The target was dynein light chain from Dendroctonus ponderosae.

Target sequence: MESEKPFNPEKVDKILEEVMQEVMENLQYDPEKCAATAKYASTQIRSKVKQLEFDRYKVVCIVTIGEKNSQDVYATCRFLWDPEKDRYSFYSLENTHVYAIALCFGLYYE

Starting minibinder sequence: QLFPYNPIDYSDGKVVSADNLEIPKDDPDLDYKIPPVAGPDGPNAVTPEEAEKLEKEFDKAVEEEKKKPGSKKKVKEISVHFKNKKNKQ

Here is the predicted structure of the unmutated complex.
Amino acid sequence: MESEKPFNPEKVDKILEEVMQEVMENLQYDPEKCAATAKYASTQIRSKVKQLEFDRYKVVCIVTIGEKNSQDVYATCRFLWDPEKDRYSFYSLENTHVYAIALCFGLYYE
Amino acid sequence: QLFPYNPIDYSDGKVVSADNLEIPKDDPDLDYKIPPVAGPDGPNAVTPEEAEKLEKEFDKAVEEEKKKPGSKKKVKEISVHFKNKKNKQ
Repeated sequence: MESEKPFNPEKVDKILEEVMQEVMENLQYDPEKCAATAKYASTQIRSKVKQLEFDRYKVVCIVTIGEKNSQDVYATCRFLWDPEKDRYSFYSLENTHVYAIALCFGLYYE
Repeated sequence: QLFPYNPIDYSDGKVVSADNLEIPKDDPDLDYKIPPVAGPDGPNAVTPEEAEKLEKEFDKAVEEEKKKPGSKKKVKEISVHFKNKKNKQ
């Protein structure tokens, strides 16, 4: 167990918040535009997290942007992980038109 | 290794799945496809039948993991409720 720089959820939380708040500003629901925005956001988050150079972690980022459609929306995210070694950060937000969920995983490998 | 299952339920009964795990053969740093937009009328809306299939696929992945000797993997679930804001009056 020689990780010099373990995945730091506090730093990753700030990256999620920063990127997601920026991309969600004034975003309206349009399937193609929201898909491009989700792709851009996940790519930016993954790049910024990889720049932190956490030792022995693969970085996976999943961003979902969806239409609120004047309804209650219940989003559930389920995944298999090793709670002793794997880490994650999670951020959600919404504006008038859309909601968004960002997940960033640090998957430990030896 | 990671198997996400991300159902999104709308109060009118529509379901959207944000699961799009597909690992490109030639890029070891891209374990997952870029996630699609989750909209009730968008490209990733699923029928009730598709939603049931995805649920069963996840349940099967969980059962297969339980069969592995020494596995430490667990299911993690995160839920978010985006409440519909009613106007006053």

All structures and changes in binding described here were computed predictions, not measurements.

The first variant carried L30V, at a binder loop leucine that only grazed target Arg46. It ranked about level with the parent sequence, which was kept. Valine made the same marginal contact, suggesting that little depended on this side chain.

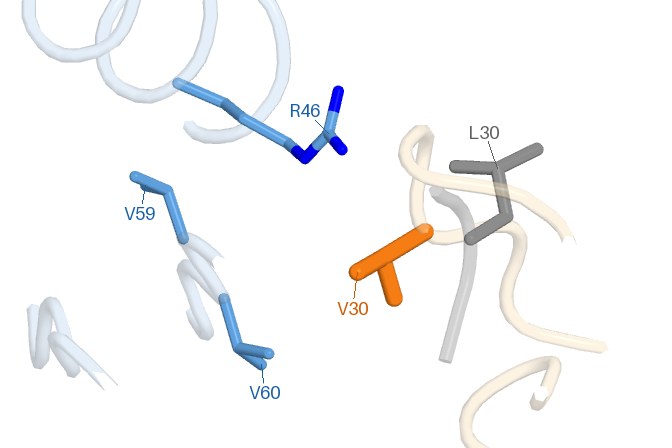
L30V, with the old side chain in gray, the new one in orange and target Arg46, Val59 and Val60 in blue. In every panel, a dashed line is a polar contact in that particular model; the description keeps to bonds found in a majority of the models.

I78Y replaced a strand isoleucine that formed backbone hydrogen bonds with target Cys77 and packed against target Phe79, Tyr88 and Phe90. The variant ranked far worse and was dropped. Tyrosine kept the backbone pairing but, of these aromatic residues, touched only Phe90. The patch probably suited a compact aliphatic group better than a long ring with a polar tip.

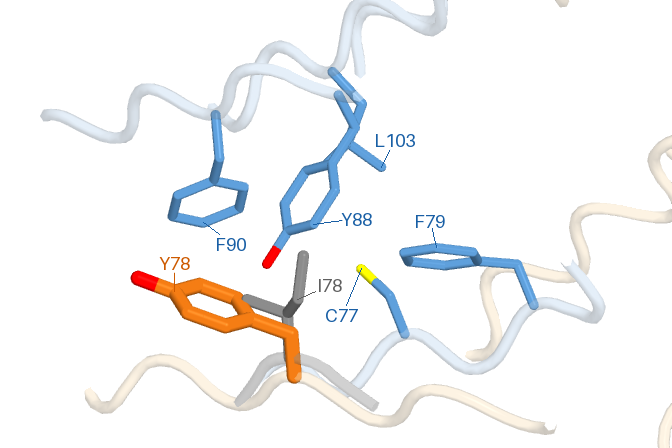
I78Y with target Cys77, Phe79, Tyr88, Phe90 and Leu103.

In the binder's helix, F58L changed a phenylalanine lying against target Arg78 and Phe79. This ranked worse than the parent sequence. Leucine retained Arg78 but lost Phe79, so the broader ring may have been needed to span both.

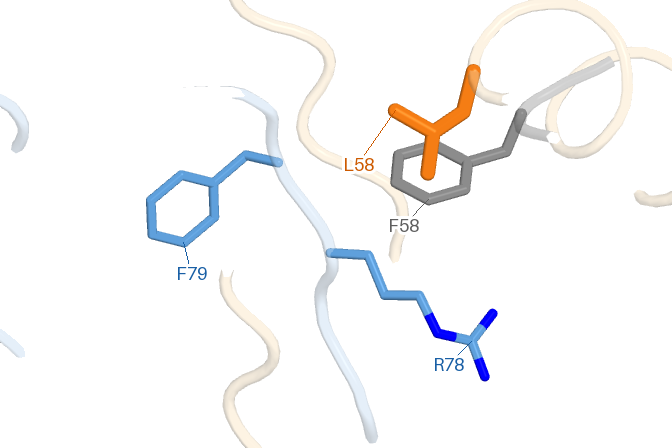
F58L with target Arg78 and Phe79.

P4I and K33L were introduced together, in separate strands. Binder Pro4 had rested on target Ile62, while binder Lys33 had no stable partner. The pair ranked better and became the parent sequence. Ile4 packed against target Phe105, and Leu33 lightly touched target Ser42 and Cys61. Binder Phe3 gained backbone pairing with target Leu80, and binder Lys25 and Asp27 gained hydrogen bonds to target Tyr108 and Lys58, respectively. Removing a proline may have let the strand pair more fully, although neither mutation was tested alone.

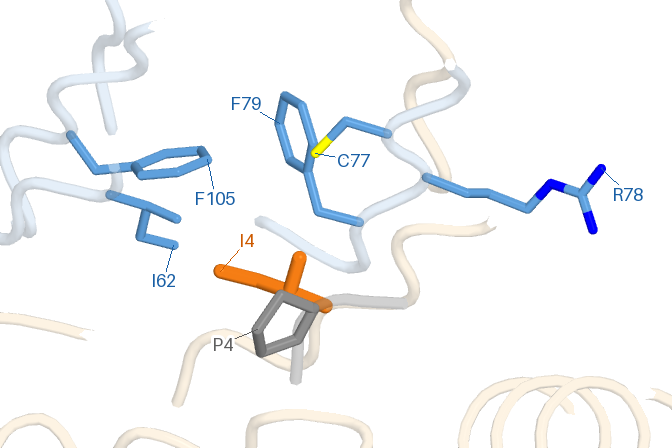
P4I with target Ile62, Cys77, Arg78, Phe79 and Phe105.

The next variant combined E77I and N84T. Binder Glu77, in a strand, had contacted target Thr76 and formed a salt bridge with target Arg78; binder Asn84, in a loop, had lain against target Ser70, Gln71 and Asp72. The combination ranked worse and was set aside. The binder shifted, Ile77 lost the salt bridge and the Thr76 contact, and Thr84 bonded to Asp72 but no longer to the Ser70 backbone. Either polar loss could have contributed.

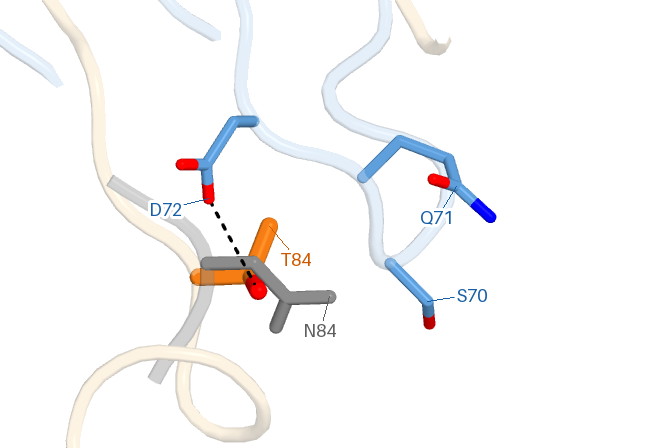
N84T with target Ser70, Gln71 and Asp72.

L33R and A38I altered a single binder strand, where Leu33 had brushed target Ser42 and Cys61 and Ala38 had paired with the backbone of target Ile65 and Glu67. The result ranked worse. Neither new residue held a lasting contact, and backbone bonds at binder Phe3 and Pro7 also disappeared. Isoleucine may have been too bulky for the alanine's place, but its effect could not be separated from that of arginine.

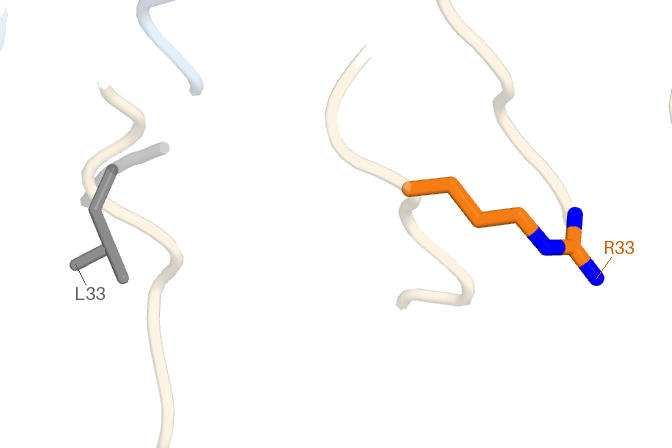
L33R, with the old binder superimposed on the new pose.

D9K reversed the charge of a strand residue whose backbone paired with target Tyr74. The ranking was essentially unchanged, and the mutation was not retained. Lysine preserved the pairing, consistent with a position that worked mainly through its backbone.

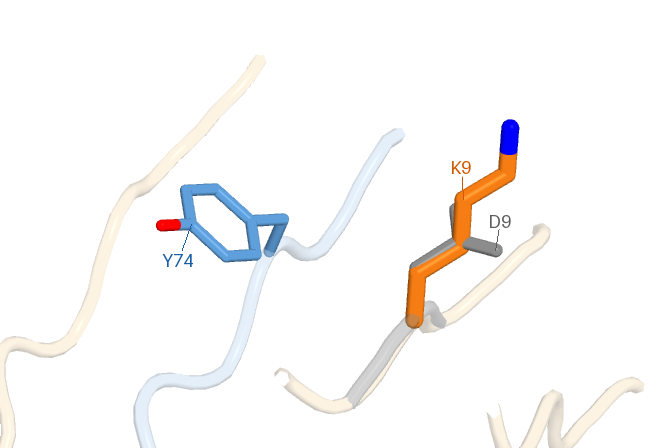
D9K with target Tyr74.

Another variant joined P36L with V80Q, both in strands. Binder Pro36 had grazed target Ile65, while binder Val80 had paired with target Ala75 and sat against target Phe90 and Ser92. It ranked worse than the parent sequence. Leu36 only skimmed target Thr64, whereas Gln80 kept the valine's contacts and added a hydrogen bond to Ser92. The binder moved, however, losing contacts at its own Tyr5, Pro7 and Ile8. A longer polar residue beside Phe90 may have been unfavorable, though either mutation could have caused the shift.

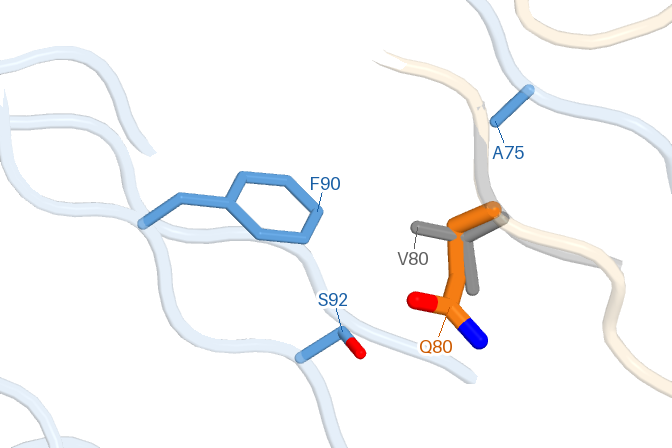
V80Q with target Ala75, Phe90 and Ser92.

P36I, on its own, replaced the same proline near target Ile65. This variant ranked better and was carried forward as the parent sequence. Ile36 formed backbone hydrogen bonds with target Val63 and Ile65 and packed against target Ile62 and Thr64. Unlike proline, isoleucine has a backbone amide hydrogen to donate, and its β-branched side chain favors extended strands. Both probably helped, since leucine also offered the amide but had not paired this way when accompanied by V80Q.

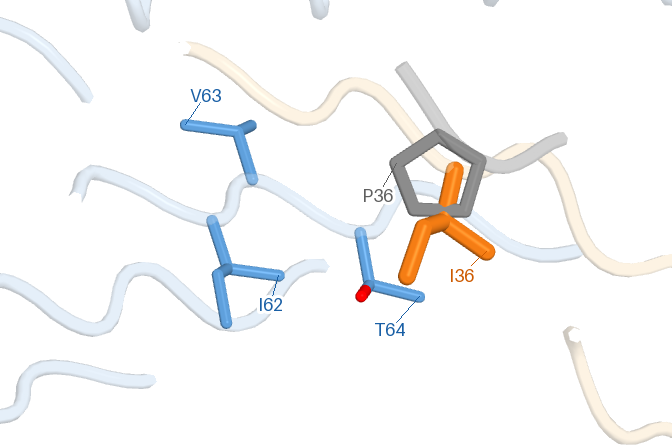
P36I with target Ile62, Val63 and Thr64.

Y10N exchanged a strand tyrosine that lay against target Glu67, Gln71 and Val73 and hydrogen-bonded to the Glu67 backbone and target Tyr99. The mutant ranked worse. Asparagine engaged only Gln71, through packing and a hydrogen bond, and was presumably too short to replace both the ring's surface and the hydroxyl's reach.

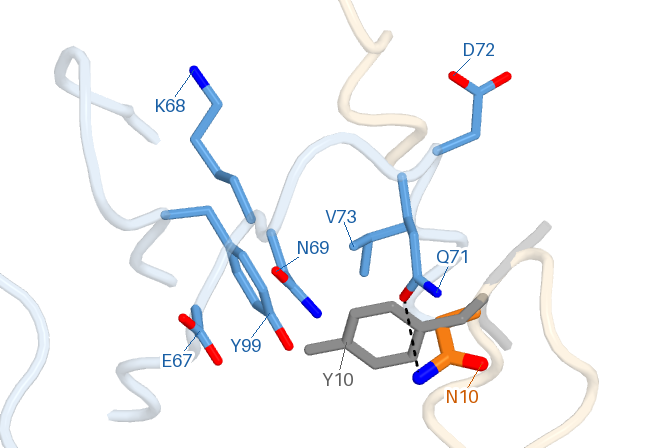
Y10N with target residues including Glu67, Gln71, Val73 and Tyr99.

A61V and K73M changed a helix alanine at the edge of target Leu80 and a loop lysine resting on target Leu80 and Trp81. Together they ranked much like the parent sequence, which stayed in place. Val61 remained peripheral, while Met73 kept the lysine's contacts and added target Asp82. Methionine likely stood in for the aliphatic part of lysine.

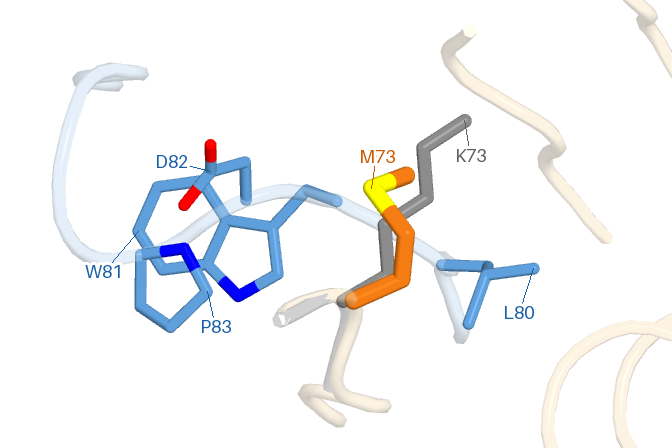
K73M with target Leu80, Trp81, Asp82 and Pro83.

L30V was then tried in the current parent sequence, where binder Leu30 lightly touched target Lys58. The ranking hardly moved, and leucine was kept. Valine touched Lys58 just as lightly, again suggesting a position on the fringe of the interface.

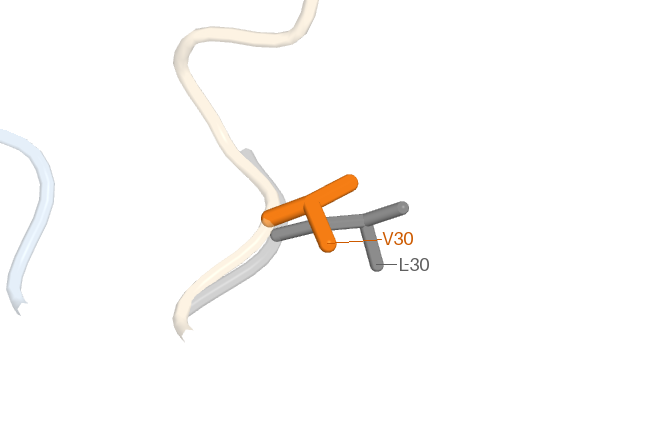
L30V in close-up.

G39I was paired with K83E, both in loops. Binder Gly39 had faint contacts with target Tyr29 and Glu67, and binder Lys83 with target Asp72 and Glu94. This variant ranked far worse. Ile39 found no stable partner, Glu83 only grazed Asp72, and binder Lys25 lost its salt bridge to target Asp86 and its contact with target Leu107. The slight local contacts did not explain so large a drop. The loop may have needed glycine's flexibility, or the acidic target residues may have repelled glutamate.

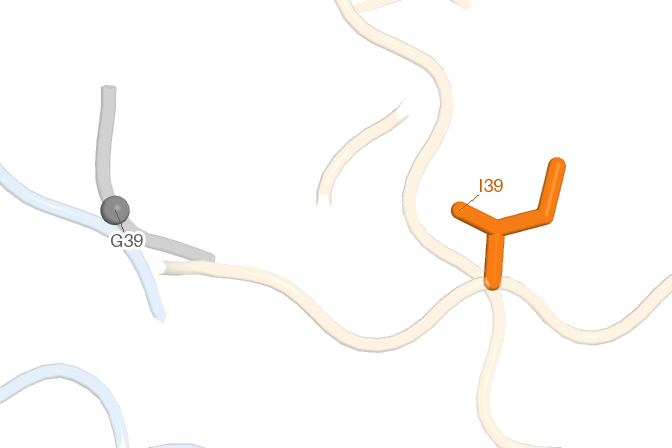
G39I, with the old binder superimposed on the new pose.

P40G removed a loop proline that packed against target Glu67 and Asn69. A far worse ranking followed. Glycine made no persistent contact, and the binder shifted, with its Tyr10 losing target Glu67 and its Lys14 pairing there instead. The proline ring probably supplied both a packing surface and the stiffness that positioned this loop.

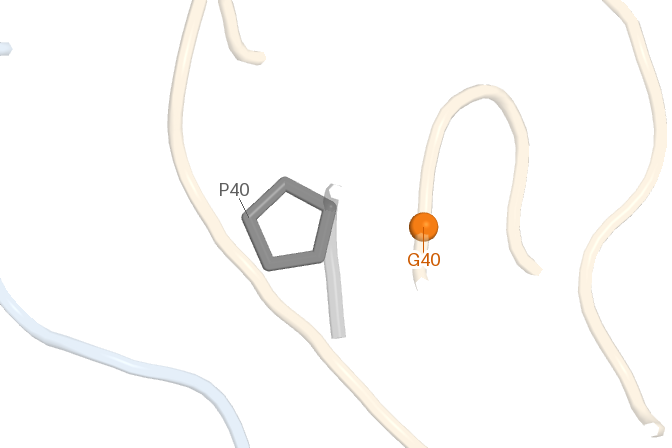
P40G, with the old binder overlaid on the new pose.

L2N put a polar residue in place of a strand leucine nestled against target Phe79, Trp81, Phe105 and Leu107. The variant ranked about the same and was not adopted. Asn2 merely brushed target Leu80, but binder Phe3 moved onto target Phe79, Trp81 and Phe105, while the strand lost some backbone pairing. This hydrophobic neighbor apparently compensated for the missing leucine.

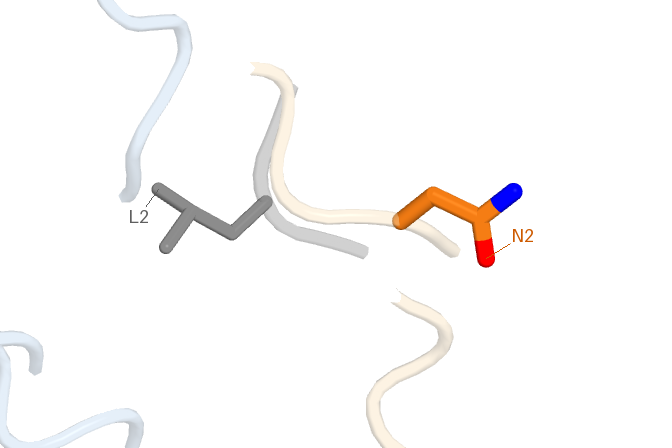
L2N, with the old binder overlaid on the new pose.

S11R was tested with L21I. Binder Ser11, in a loop, had hydrogen-bonded to the backbone of target Asp72, and binder Leu21, in a strand, had just reached target Ile62. The pair ranked on a par with the parent sequence and was not kept. Ile21 lost contact, while Arg11 bonded to target Gln71 and the backbone of target Glu67 and Lys68. Binder Phe3 again took over hydrophobic contacts from Leu2. The new interactions seemingly balanced those lost.

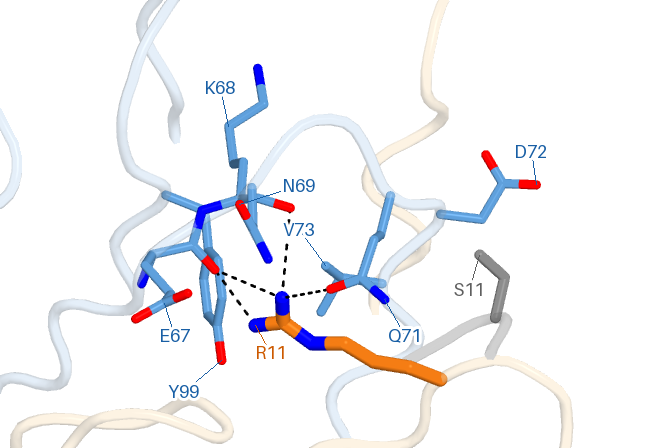
S11R with target residues including Glu67, Lys68, Gln71, Asp72 and Val73.

N84L replaced the loop asparagine that contacted target Ser70, Gln71 and Asp72. It ranked no differently to any clear degree, and the parent sequence stood. Leucine kept the Ser70 packing and the backbone-mediated bond to Asp72, but lost the hydrogen bond to Ser70. That bond therefore seemed dispensable, hinting that the earlier E77I and N84T result arose from losing binder Glu77 or from threonine specifically.

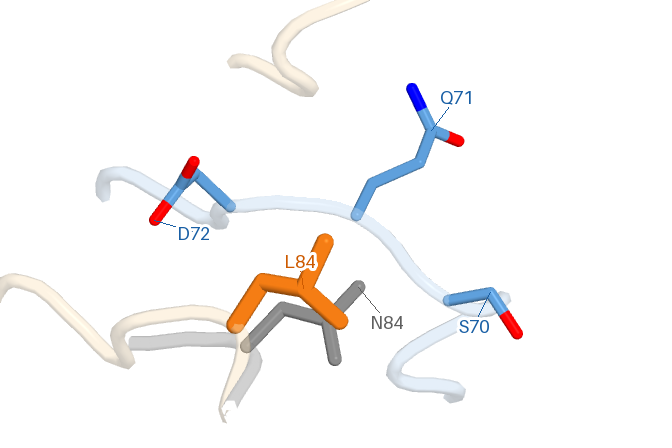
N84L with target Ser70, Gln71 and Asp72.

The best design overall carried P4I, K33L and P36I, and ranked better than the starting sequence, with a confidently predicted interface.

Final sequence: QLFIYNPIDYSDGKVVSADNLEIPKDDPDLDYLIPIVAGPDGPNAVTPEEAEKLEKEFDKAVEEEKKKPGSKKKVKEISVHFKNKKNKQ

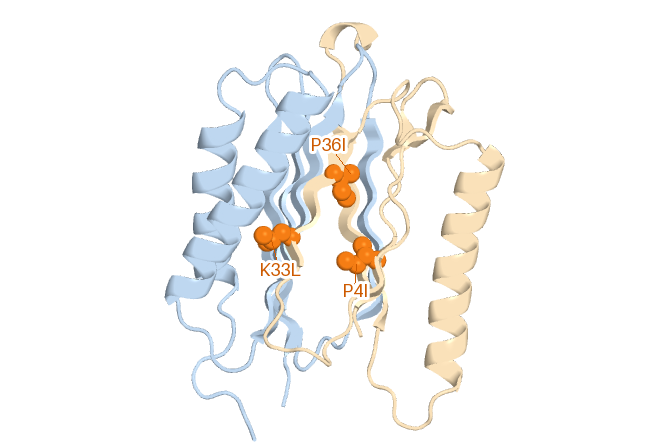
The final complex, with the target in pale blue, the binder in pale orange and the side chains changed by P4I, K33L and P36I as orange spheres.

Taken together, the predictions favored a binder whose strands paired with the target's backbone while covering the adjacent hydrophobic surface. Binder residues 32 to 38 ran along target Val59 to Glu67, and binder residues 3 to 11 and 74 to 82 followed the target stretch from Asp72 to Trp81. Isoleucine was preferred to proline at binder position 36, and also at position 4 when introduced with Leu33.

The favored binder side chains were a compact aliphatic Ile78 on the target's aromatic patch, an aromatic Phe58 across target Arg78 and Phe79, a Tyr10 able both to pack and to hydrogen-bond, and a rigid Pro40 in the loop. Paired mutations gave less certain support for keeping binder Ala38 and Gly39 small, Glu77 acidic, Val80 nonpolar and Lys83 basic. Binder positions 2, 9, 11, 21, 30, 61 and 73 tolerated the substitutions tried, as position 84 did leucine, without clear gain. The predictions argued against putting tyrosine at position 78, shrinking the rings at positions 10 and 58, and treating all prolines alike: replacing one in a pairing strand improved predicted binding, whereas changing loop Pro40 to glycine greatly weakened it in the model.